Designing a nanobody against a Knr4/Smi1-like domain-containing protein

The target is a bacterial Knr4/Smi1-like domain-containing protein.

Target sequence: METITQLLNEIEKSLQQLDHSCLVHLNPGISSQQIQELFEKIPLQPTQDLRALYTWRNGSEDSEGITLGELAFFPGFYLMSLEESIQTYLELRARNGWDKSWFPIFASGGGDFYAMNLTSEGQGQILGFYVFEEEAQVEYWSLKSMLATLKACYEQGIIFRNEQGYLDMDYRKHAEIAHDINPDLKIWLEFLKEI

Starting nanobody, numbered sequentially along the chain: QVQLQESGGGLVEAGGSLRLSCLGSGLDFEYSTIGWFRQAPGKEREFVASIDWNGYRKNYADSVKGRFTISRDNAKNTVYLQMSSLKPEDTAVYYCAGLDDDLEVVWGQGTQVTVSS

Computed backbone of the complex, before any changes:
Amino acid sequence: METITQLLNEIEKSLQQLDHSCLVHLNPGISSQQIQELFEKIPLQPTQDLRALYTWRNGSEDSEGITLGELAFFPGFYLMSLEESIQTYLELRARNGWDKSWFPIFASGGGDFYAMNLTSEGQGQILGFYVFEEEAQVEYWSLKSMLATLKACYEQGIIFRNEQGYLDMDYRKHAEIAHDINPDLKIWLEFLKEI
Amino acid sequence: QVQLQESGGGLVEAGGSLRLSCLGSGLDFEYSTIGWFRQAPGKEREFVASIDWNGYRKNYADSVKGRFTISRDNAKNTVYLQMSSLKPEDTAVYYCAGLDDDLEVVWGQGTQVTVSS
């Protein structure tokens, strides 16, 4: 089975082959000690998958002069730095509709997030939070299965750069792969039925 | 900060159609999820429809499914709400909404839709 780090390295290869700019904007990875110190600021604990992620790279910040499309790690979303994720968690947990166990990892910059549910010991389901939807839905069973889905989509050309240079994808083909790798999730069963 | 301007409201007979427009400015509108909401007199503002940045993910309130269609044209920084088979109970002020950098909802000024019986 592939590790988180192996999956991230394969996605990195795909991003390099697409000549996509997000790689030049990723901060260097940080130590396990730094990860633990940052998590001490909130009442959540990092999983081993999160440690592997931030040891690999410490995300990006949304900053002036760089478009969110240039930062995107996959269509529509960039990998937040751990510092940004912590600050965003503190802001969101104070608001209605955000569960205190949801830790944001990817952001659109427009109020949408992919978050890990840290009540699940060691496996952390990944939820898509879209600001105007009634409920966040589990879209991947784990960070590992999310990255495996993305890796497969990159390798099959399902994720590509559009005419404007932004990452985009064939969403029906993505849903087929997501359903195969993440079985029994309502969102993909319903999506594939409606098409 | 996103700034939103609605247009296209008016008076229409029951069974008729209208298209509302939401023009965005002041930031990366192309990456913003945009929602349409409405508020009838004496009622709370309610969700109508939403669309993500590239139109992949669309959601509708049950009361408008099959009658309303949300779409976007990012080259024009505009999100549309095509309303068909309008009913008197669709009468409301319609607002588009997005989020700013502080994750606060930003509303447009609203456009009145009045459906006569």
């Amino acid at each position: 089975m592939e590790t988180i780090t192996q999956l991230l390295n394969e996605i990195e290869k795909s991003l390099q082959q697409l000549d996509h700019s997000c790689l030049v904007h990723l901060n260097p990875g940080i130590s396990s000690q730094q990860i633990q110190e940052l998590f001490e600021k909130i009442p959540l604990q990092p999983t081993q998958d999160l440690r592997a992620l931030y040891t690999w790279r410490n995300g990006s910040e949304d900053s002036e002069g760089i478009t969110l499309g240039e930062l995107a790690f996959f269509p529509g979303f960039y990998l937040m730095s751990l510092e940004e994720s912590i600050q965003t968690y503190l802001e969101l947990r104070a608001r209605n509709g955000w569960d205190k166990s949801w830790f944001p990892i990817f952001a659109s910059g427009g109020g949408d997030f992919y978050a890990m549910n840290l009540t699940s010991e060691g496996q952390g389901q990944i939820l898509g939070f879209y600001v105007f939807e009634e409920e966040a839905q589990v879209e991947y069973w784990s960070l590992k299965s999310m990255l495996a889905t993305l890796k497969a989509c990159y390798e099959q050309g399902i994720i590509f750069r559009n005419e404007q240079g932004y990452l985009d994808m064939d969403y029906r083909k993505h849903a087929e792969i997501a359903h195969d790798i993440n079985p029994d999730l309502k969102i993909w069963l319903e999506f594939l039925k409606e098409i | 900060q996103v700034q939103l301007q609605e247009s296209g409201g008016g008076l229409v007979e029951a069974g008729g159609s209208l298209r509302l427009s939401c023009l965005g400015s002041g930031l990366d509108f192309e990456y913003s999820t945009i929602g349409w909401f409405r508020q009838a007199p004496g009622k709370e503002r309610e969700f109508v429809a939403s669309i993500d940045w590239n139109g992949y993910r669309k959601n509708y309130a049950d009361s408008v499914k099959g009658r309303f269609t949300i779409s976007r044209d990012n080259a024009k920084n505009t999100v549309y709400l095509q309303m068909s088979s309008l009913k008197p109970e669709d009468t409301a002020v319609y607002y588009c909404a997005g989020l700013d950098d502080d994750l606060e909802v930003v509303w447009g000024q609203g456009t009145q839709v009045t459906v006569s019986s």

Every structure and outcome below comes from a computational prediction, and none has been measured in the laboratory.

1. With L99->D + L103->V in CDR3 of the starting nanobody, predicted affinity decreases. D99 forms a salt bridge with target R95 but gives up the leucine's contact with target V131, and binder E104 loses its own bridge to R95. V103 touches target E91, whereas L103 lies against target L92 and F113 and hydrogen-bonds to R95 through its backbone. New contacts from binder D102 apparently cannot make up for the lost hydrophobic packing. The starting design remains the parent, the best design so far.

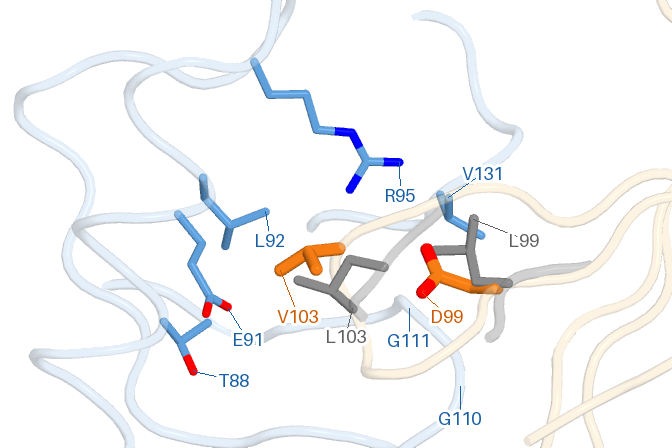
L99->D + L103->V, with old side chains in gray, new ones in orange, and target residues including E91, L92, R95 and V131 in blue. Only one of the repeated predictions is pictured each time, with dashes for its possible hydrogen bonds; the description keeps to bonds found in a majority of the models.

2. N54->H + A97->V, in CDR2 and CDR3, makes the nanobody far less likely to bind, by the model. In the parent, N54 hydrogen-bonds to target D168 and Y171, and A97 rests against target F132. The candidate cannot be placed reliably on the target. Either larger side chain might crowd its site, but their effects cannot be separated, and neither is kept.

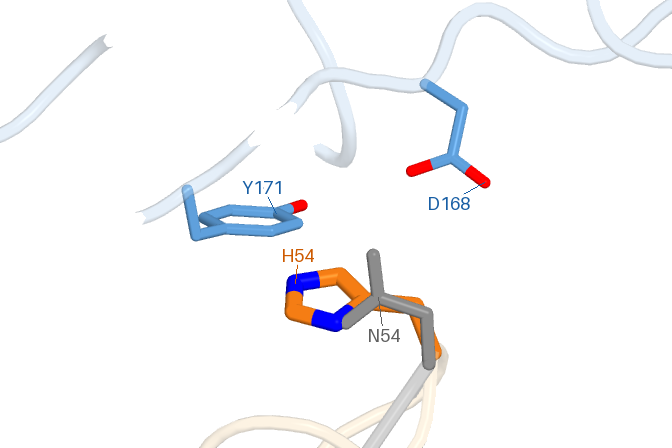
N54->H beside target D168 and Y171.

3. The CDR3 replacement D101->S leaves predicted affinity about the same. Neither aspartate nor serine makes a lasting contact with the target, which suggests that the charge here matters little. The parent keeps D101.

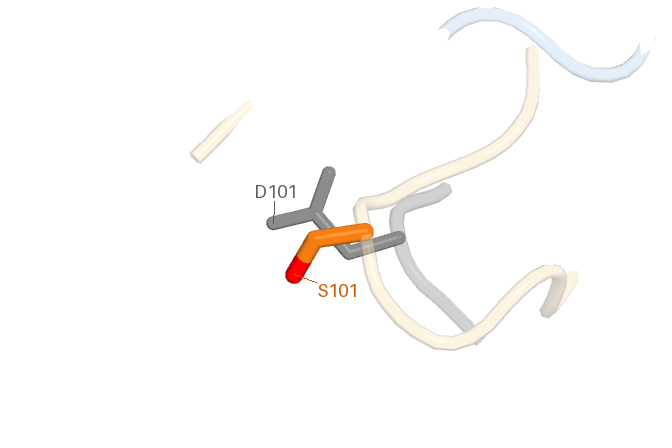
D101->S, with no target residue near enough to draw.

4. With T33->S in CDR1, the modelled interface improves. Serine preserves the hydrogen bond to target D112 and the contact with target F132, while the threonine's contact with target V131 disappears. No new interaction explains the gain, though removing a methyl group may let the hydroxyl sit more comfortably in a tight space. This candidate becomes the parent.

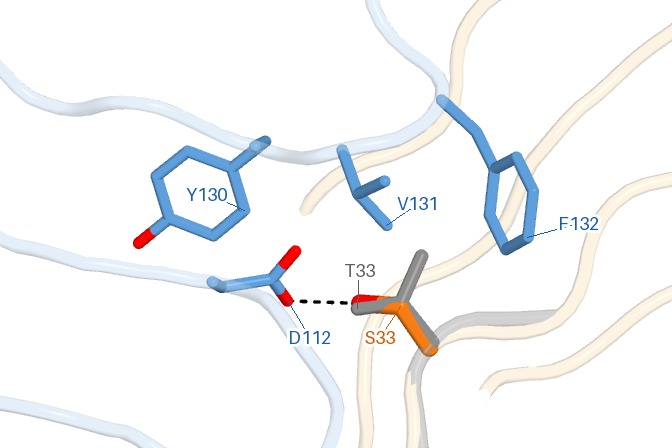
T33->S among target D112, Y130, V131 and F132.

5. S50->T adds a methyl group in CDR2, and the modelled interface deteriorates. Both residues touch target F132, while elsewhere binder Y31 loses contact with target Y166. The branched side chain may nudge the nanobody out of position, although the local contacts show no clear cause. S50 stays.

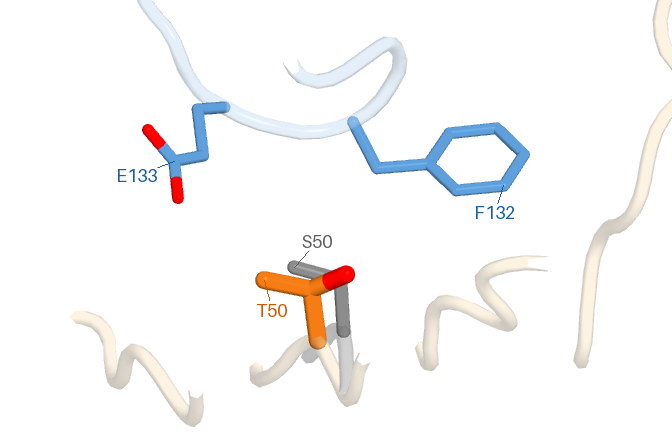
S50->T next to target F132 and E133.

6. After Y56->K in CDR2, predicted affinity decreases sharply. Lysine still reaches target Y171, as the tyrosine does, but binder Y31 again parts from target Y166. A flexible, charged chain is probably a poorer partner for the Y171 ring than another aromatic ring is. The replacement is discarded.

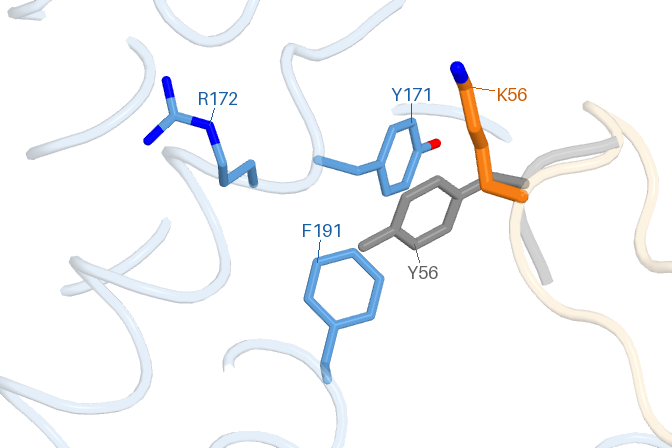
Y56->K with target Y171, R172 and F191.

7. The candidate E30->Y + N54->S, changed in CDR1 and CDR2, is more likely to bind, by the model. Where E30 hydrogen-bonds to target Y166, Y30 lays its ring against that residue and hydrogen-bonds to target N162. S54 gives up the asparagine's hydrogen bonds to target D168 and Y171 but still touches Y171. Nearby, binder D28 gains a hydrogen bond to the backbone of target L68, and binder Y31 and W53 meet target G76 and D168, respectively. Broader aromatic packing plausibly outweighs the lost bonds, though neither replacement can be credited alone. Both pass into the new parent.

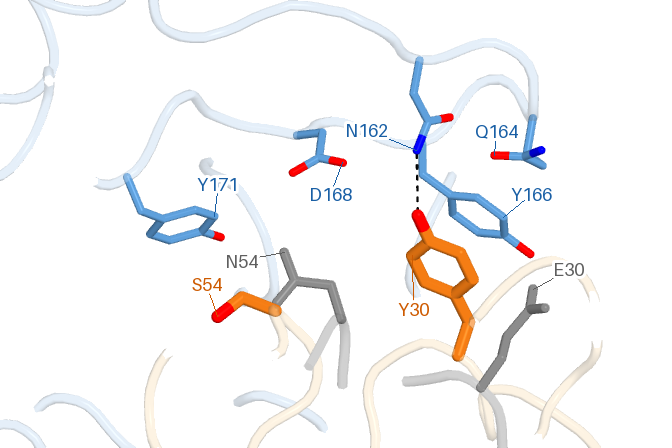
E30->Y + N54->S with target N162, Q164, Y166, D168 and Y171.

8. With Y56->I in CDR2, predicted affinity is essentially unchanged. Isoleucine keeps the contact with target Y171 and also reaches target F191. Some packing is gained elsewhere, while binder D28 loses its hydrogen bond to target L68. Set beside the lysine result, this suggests that position 56 needs nonpolar surface more than a ring as such. The parent retains Y56.

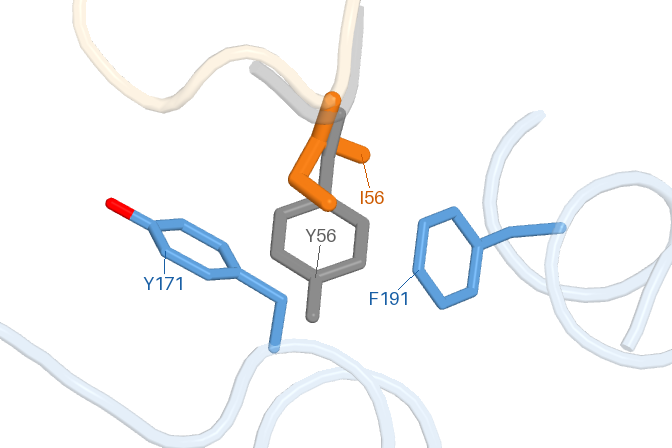
Y56->I beside target Y171 and F191.

9. When S33->D + R57->Y alters CDR1 and CDR2, the modelled interface deteriorates severely. D33 puts a negative charge beside target D112, where serine offers a hydrogen bond. R57 lies against target Y130 and forms salt bridges with target E133 and E139, whereas Y57 only grazes target Y130, E133 and W188. Both changes seem ill suited to this acidic surface, one adding repulsion and the other removing attraction. Neither is carried forward.

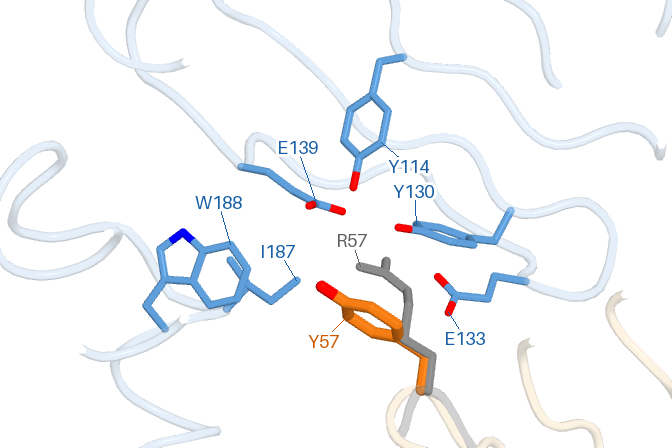
R57->Y among target residues including Y130, E133, E139 and W188.

10. S33->Y in CDR1 yields a candidate that is far less likely to bind, by the model. No dependable arrangement of the complex emerges, so the tyrosine's contacts are unknown. The parent's serine fits against target D112 and F132, and a bulky ring probably has no room there, consistent with the advantage of serine over threonine. S33 stays.

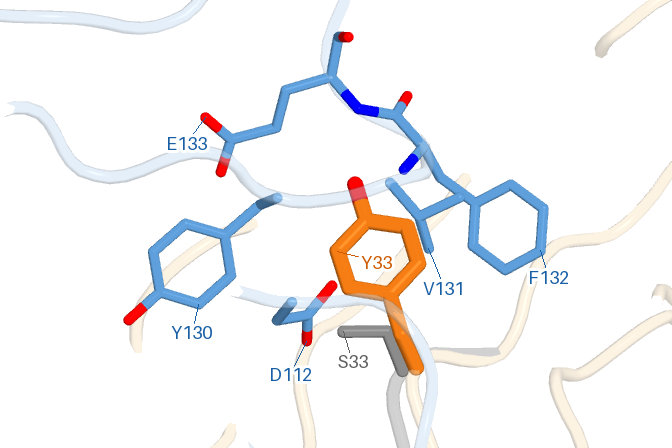
S33->Y, laid onto the parent's pose, with target D112, Y130, V131, F132 and E133.

11. With G35->W + L99->W, in CDR1 and CDR3, predicted affinity decreases greatly. G35 only brushes target F132, while W35 presses against both F132 and target V131. W99 keeps the leucine's contacts with target G110 and V131 but not F132, and the backbone of binder L103 loses its hydrogen bond to target R95. The two large rings may overfill the space around F132 and displace CDR3. The parent is unchanged.

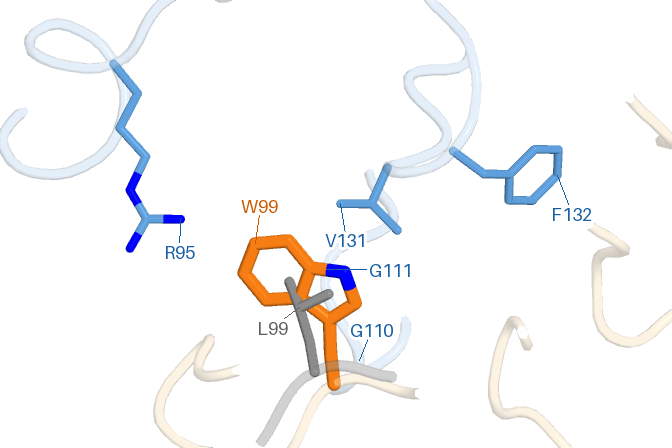
L99->W with target R95, G110, G111, V131 and F132.

12. G35->S + R57->M, in CDR1 and CDR2, leaves the nanobody much less likely to bind, by the model. Its position on the target is too uncertain for contacts to be read. Uncharged methionine cannot reproduce the arginine's salt bridges to target E133 and E139, which is a plausible cause, but serine also adds a side chain near target F132 where glycine has none. Both replacements are dropped.

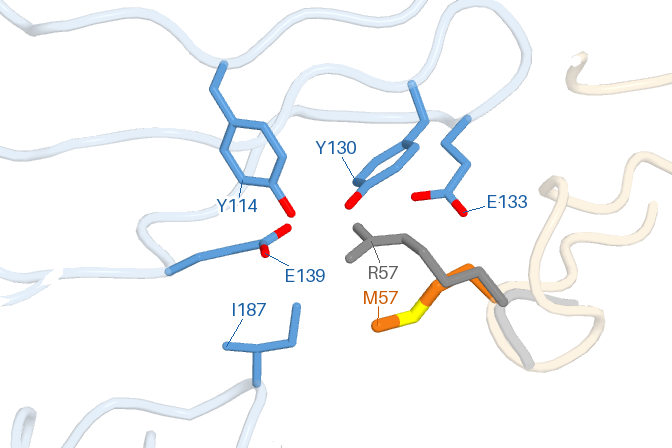
R57->M with target Y114, Y130, E133, E139 and I187.

13. Y31->F removes a hydroxyl from CDR1, and predicted affinity increases. The ring still lies against target L68, G69 and Y166, although it no longer touches target G76 or hydrogen-bonds to the backbone of target L167. Binder D28 also loses contact with L68. These losses do not explain the gain; perhaps burying the hydroxyl costs more than its hydrogen bond repays. This candidate becomes the parent.

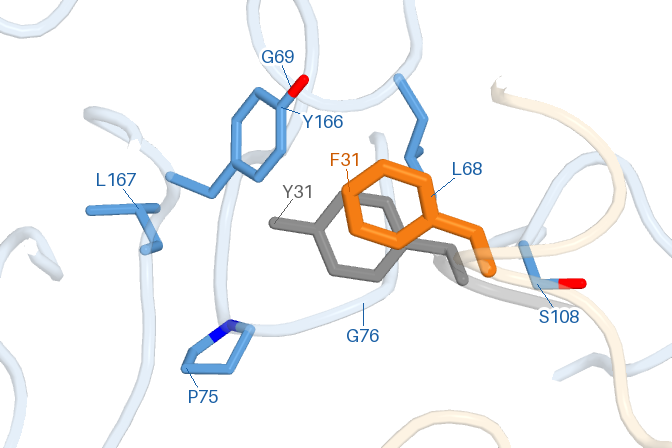
Y31->F among target residues including L68, G69, G76, Y166 and L167.

14. With I34->L in CDR1, the modelled interface deteriorates. Both residues make only marginal contact with target F132, so the contacts offer no explanation. The different branching may disturb the nanobody's own packing next to S33. The parent keeps I34.

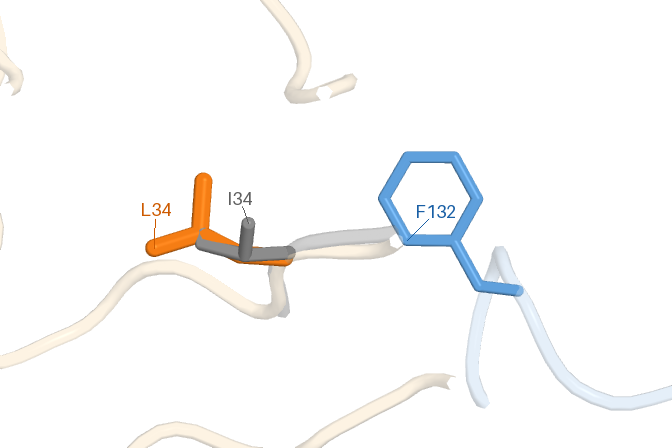
I34->L near target F132.

15. Following S50->L in CDR2, predicted affinity decreases steeply. Leucine keeps the serine's contact with target F132 and adds one with target E133, but binder Y30 loses the hydrogen bond it makes to target Q164 in the current parent. A larger, wholly nonpolar side chain may crowd the site and shield the E133 carboxylate from water. It is not kept.

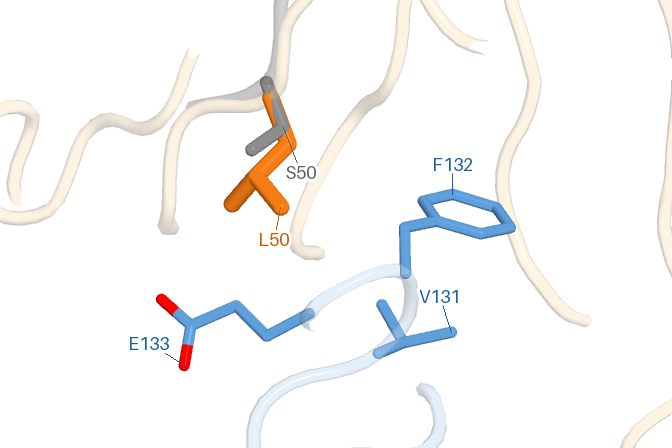
S50->L beside target V131, F132 and E133.

16. The CDR2 pair Y56->R + N59->K makes the nanobody less likely to bind, by the model. R56 stays against target Y171, and K59 still touches target E133, but the asparagine's hydrogen bond to E133 is gone and no salt bridge replaces it. Opposite charges evidently need not pair just because they are close. The lost bond or the charge at position 56 could be responsible, and the parent stands.

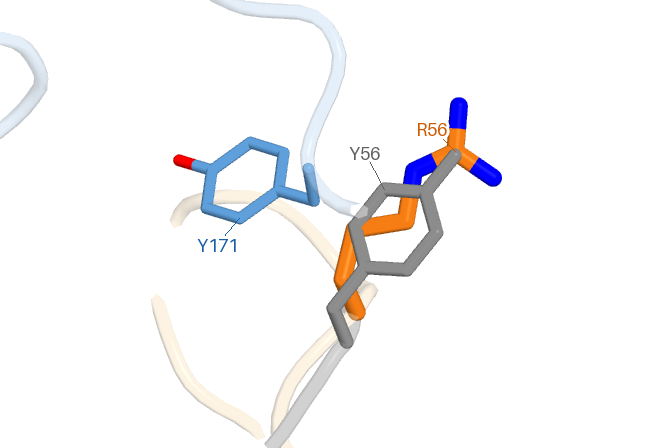
Y56->R next to target Y171.

17. With S50->Y in CDR2, the modelled interface deteriorates. Tyrosine reaches target Y130 and E133 as well as F132, which the serine already touches, so added contact alone is no benefit. The setback is smaller than with leucine, meaning that size is not the whole explanation, but the site appears to suit serine better than any larger residue tried. S50 is retained.

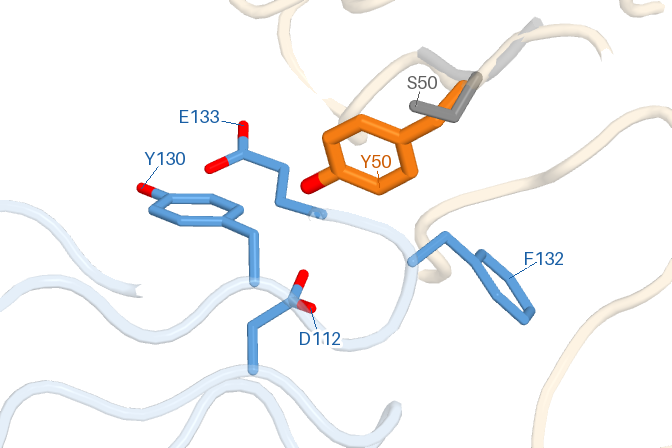
S50->Y among target D112, Y130, F132 and E133.

18. L27->F in CDR1 leaves the nanobody about as likely to bind, by the model. Leucine touches target T67, whereas phenylalanine finds no consistent partner. That contact therefore seems to contribute little, and the parent keeps L27.

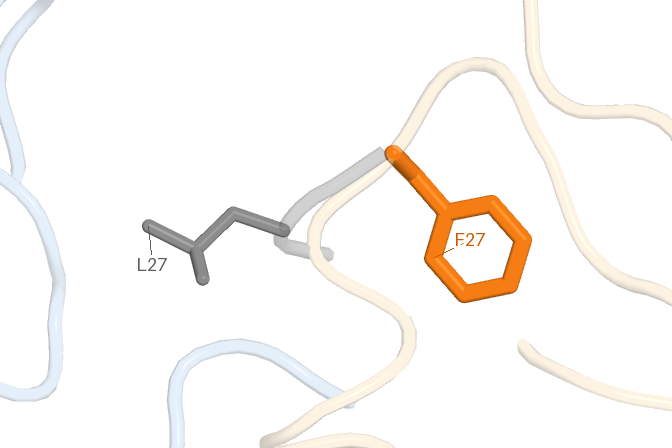
L27->F, with the parent laid onto the candidate's pose and no target residue close enough to draw.

The best design overall is candidate 13, which carries E30->Y + Y31->F + T33->S + N54->S. Its interface is predicted with confidence, and it is far more likely to bind than the starting nanobody, by the model.

Final sequence: QVQLQESGGGLVEAGGSLRLSCLGSGLDFYFSSIGWFRQAPGKEREFVASIDWSGYRKNYADSVKGRFTISRDNAKNTVYLQMSSLKPEDTAVYYCAGLDDDLEVVWGQGTQVTVSS

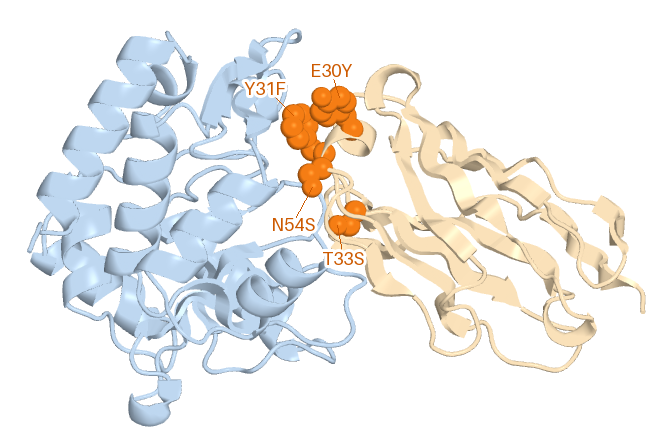
The whole final complex, with the target in pale blue, the binder in pale orange, and the side chains that differ from the start as orange spheres.

The predictions favor a binder that surrounds target F132 without crowding it. Binder S33, S50, A97, L99 and framework F37 line this site, with S33 also hydrogen-bonding to target D112. Serine is the best residue tried at both 33 and 50. The neighboring acidic patch is matched by binder R57, which bridges target E133 and E139, and by binder N59, which hydrogen-bonds to E133, although these two positions are tested only in paired replacements.

Elsewhere the predictions favor aromatic and nonpolar side chains: binder Y30 against target Y166, F31 against target L68, G69 and Y166, and tyrosine or isoleucine at 56 against target Y171, which the small binder S54 also touches. Binder W53, never varied, covers target P75 and G76. In CDR3, L103 lies against target L92 and F113, while E104 pairs with target R95.

By the same predictions, a binder should avoid larger residues at 33 and 50, leucine at 34 and positive charge at 56. Less certainly, because the evidence comes from pairs, it should also avoid an acid facing target D112, added bulk at 35, 97 or 99, and the loss of R57 or the CDR3 leucines.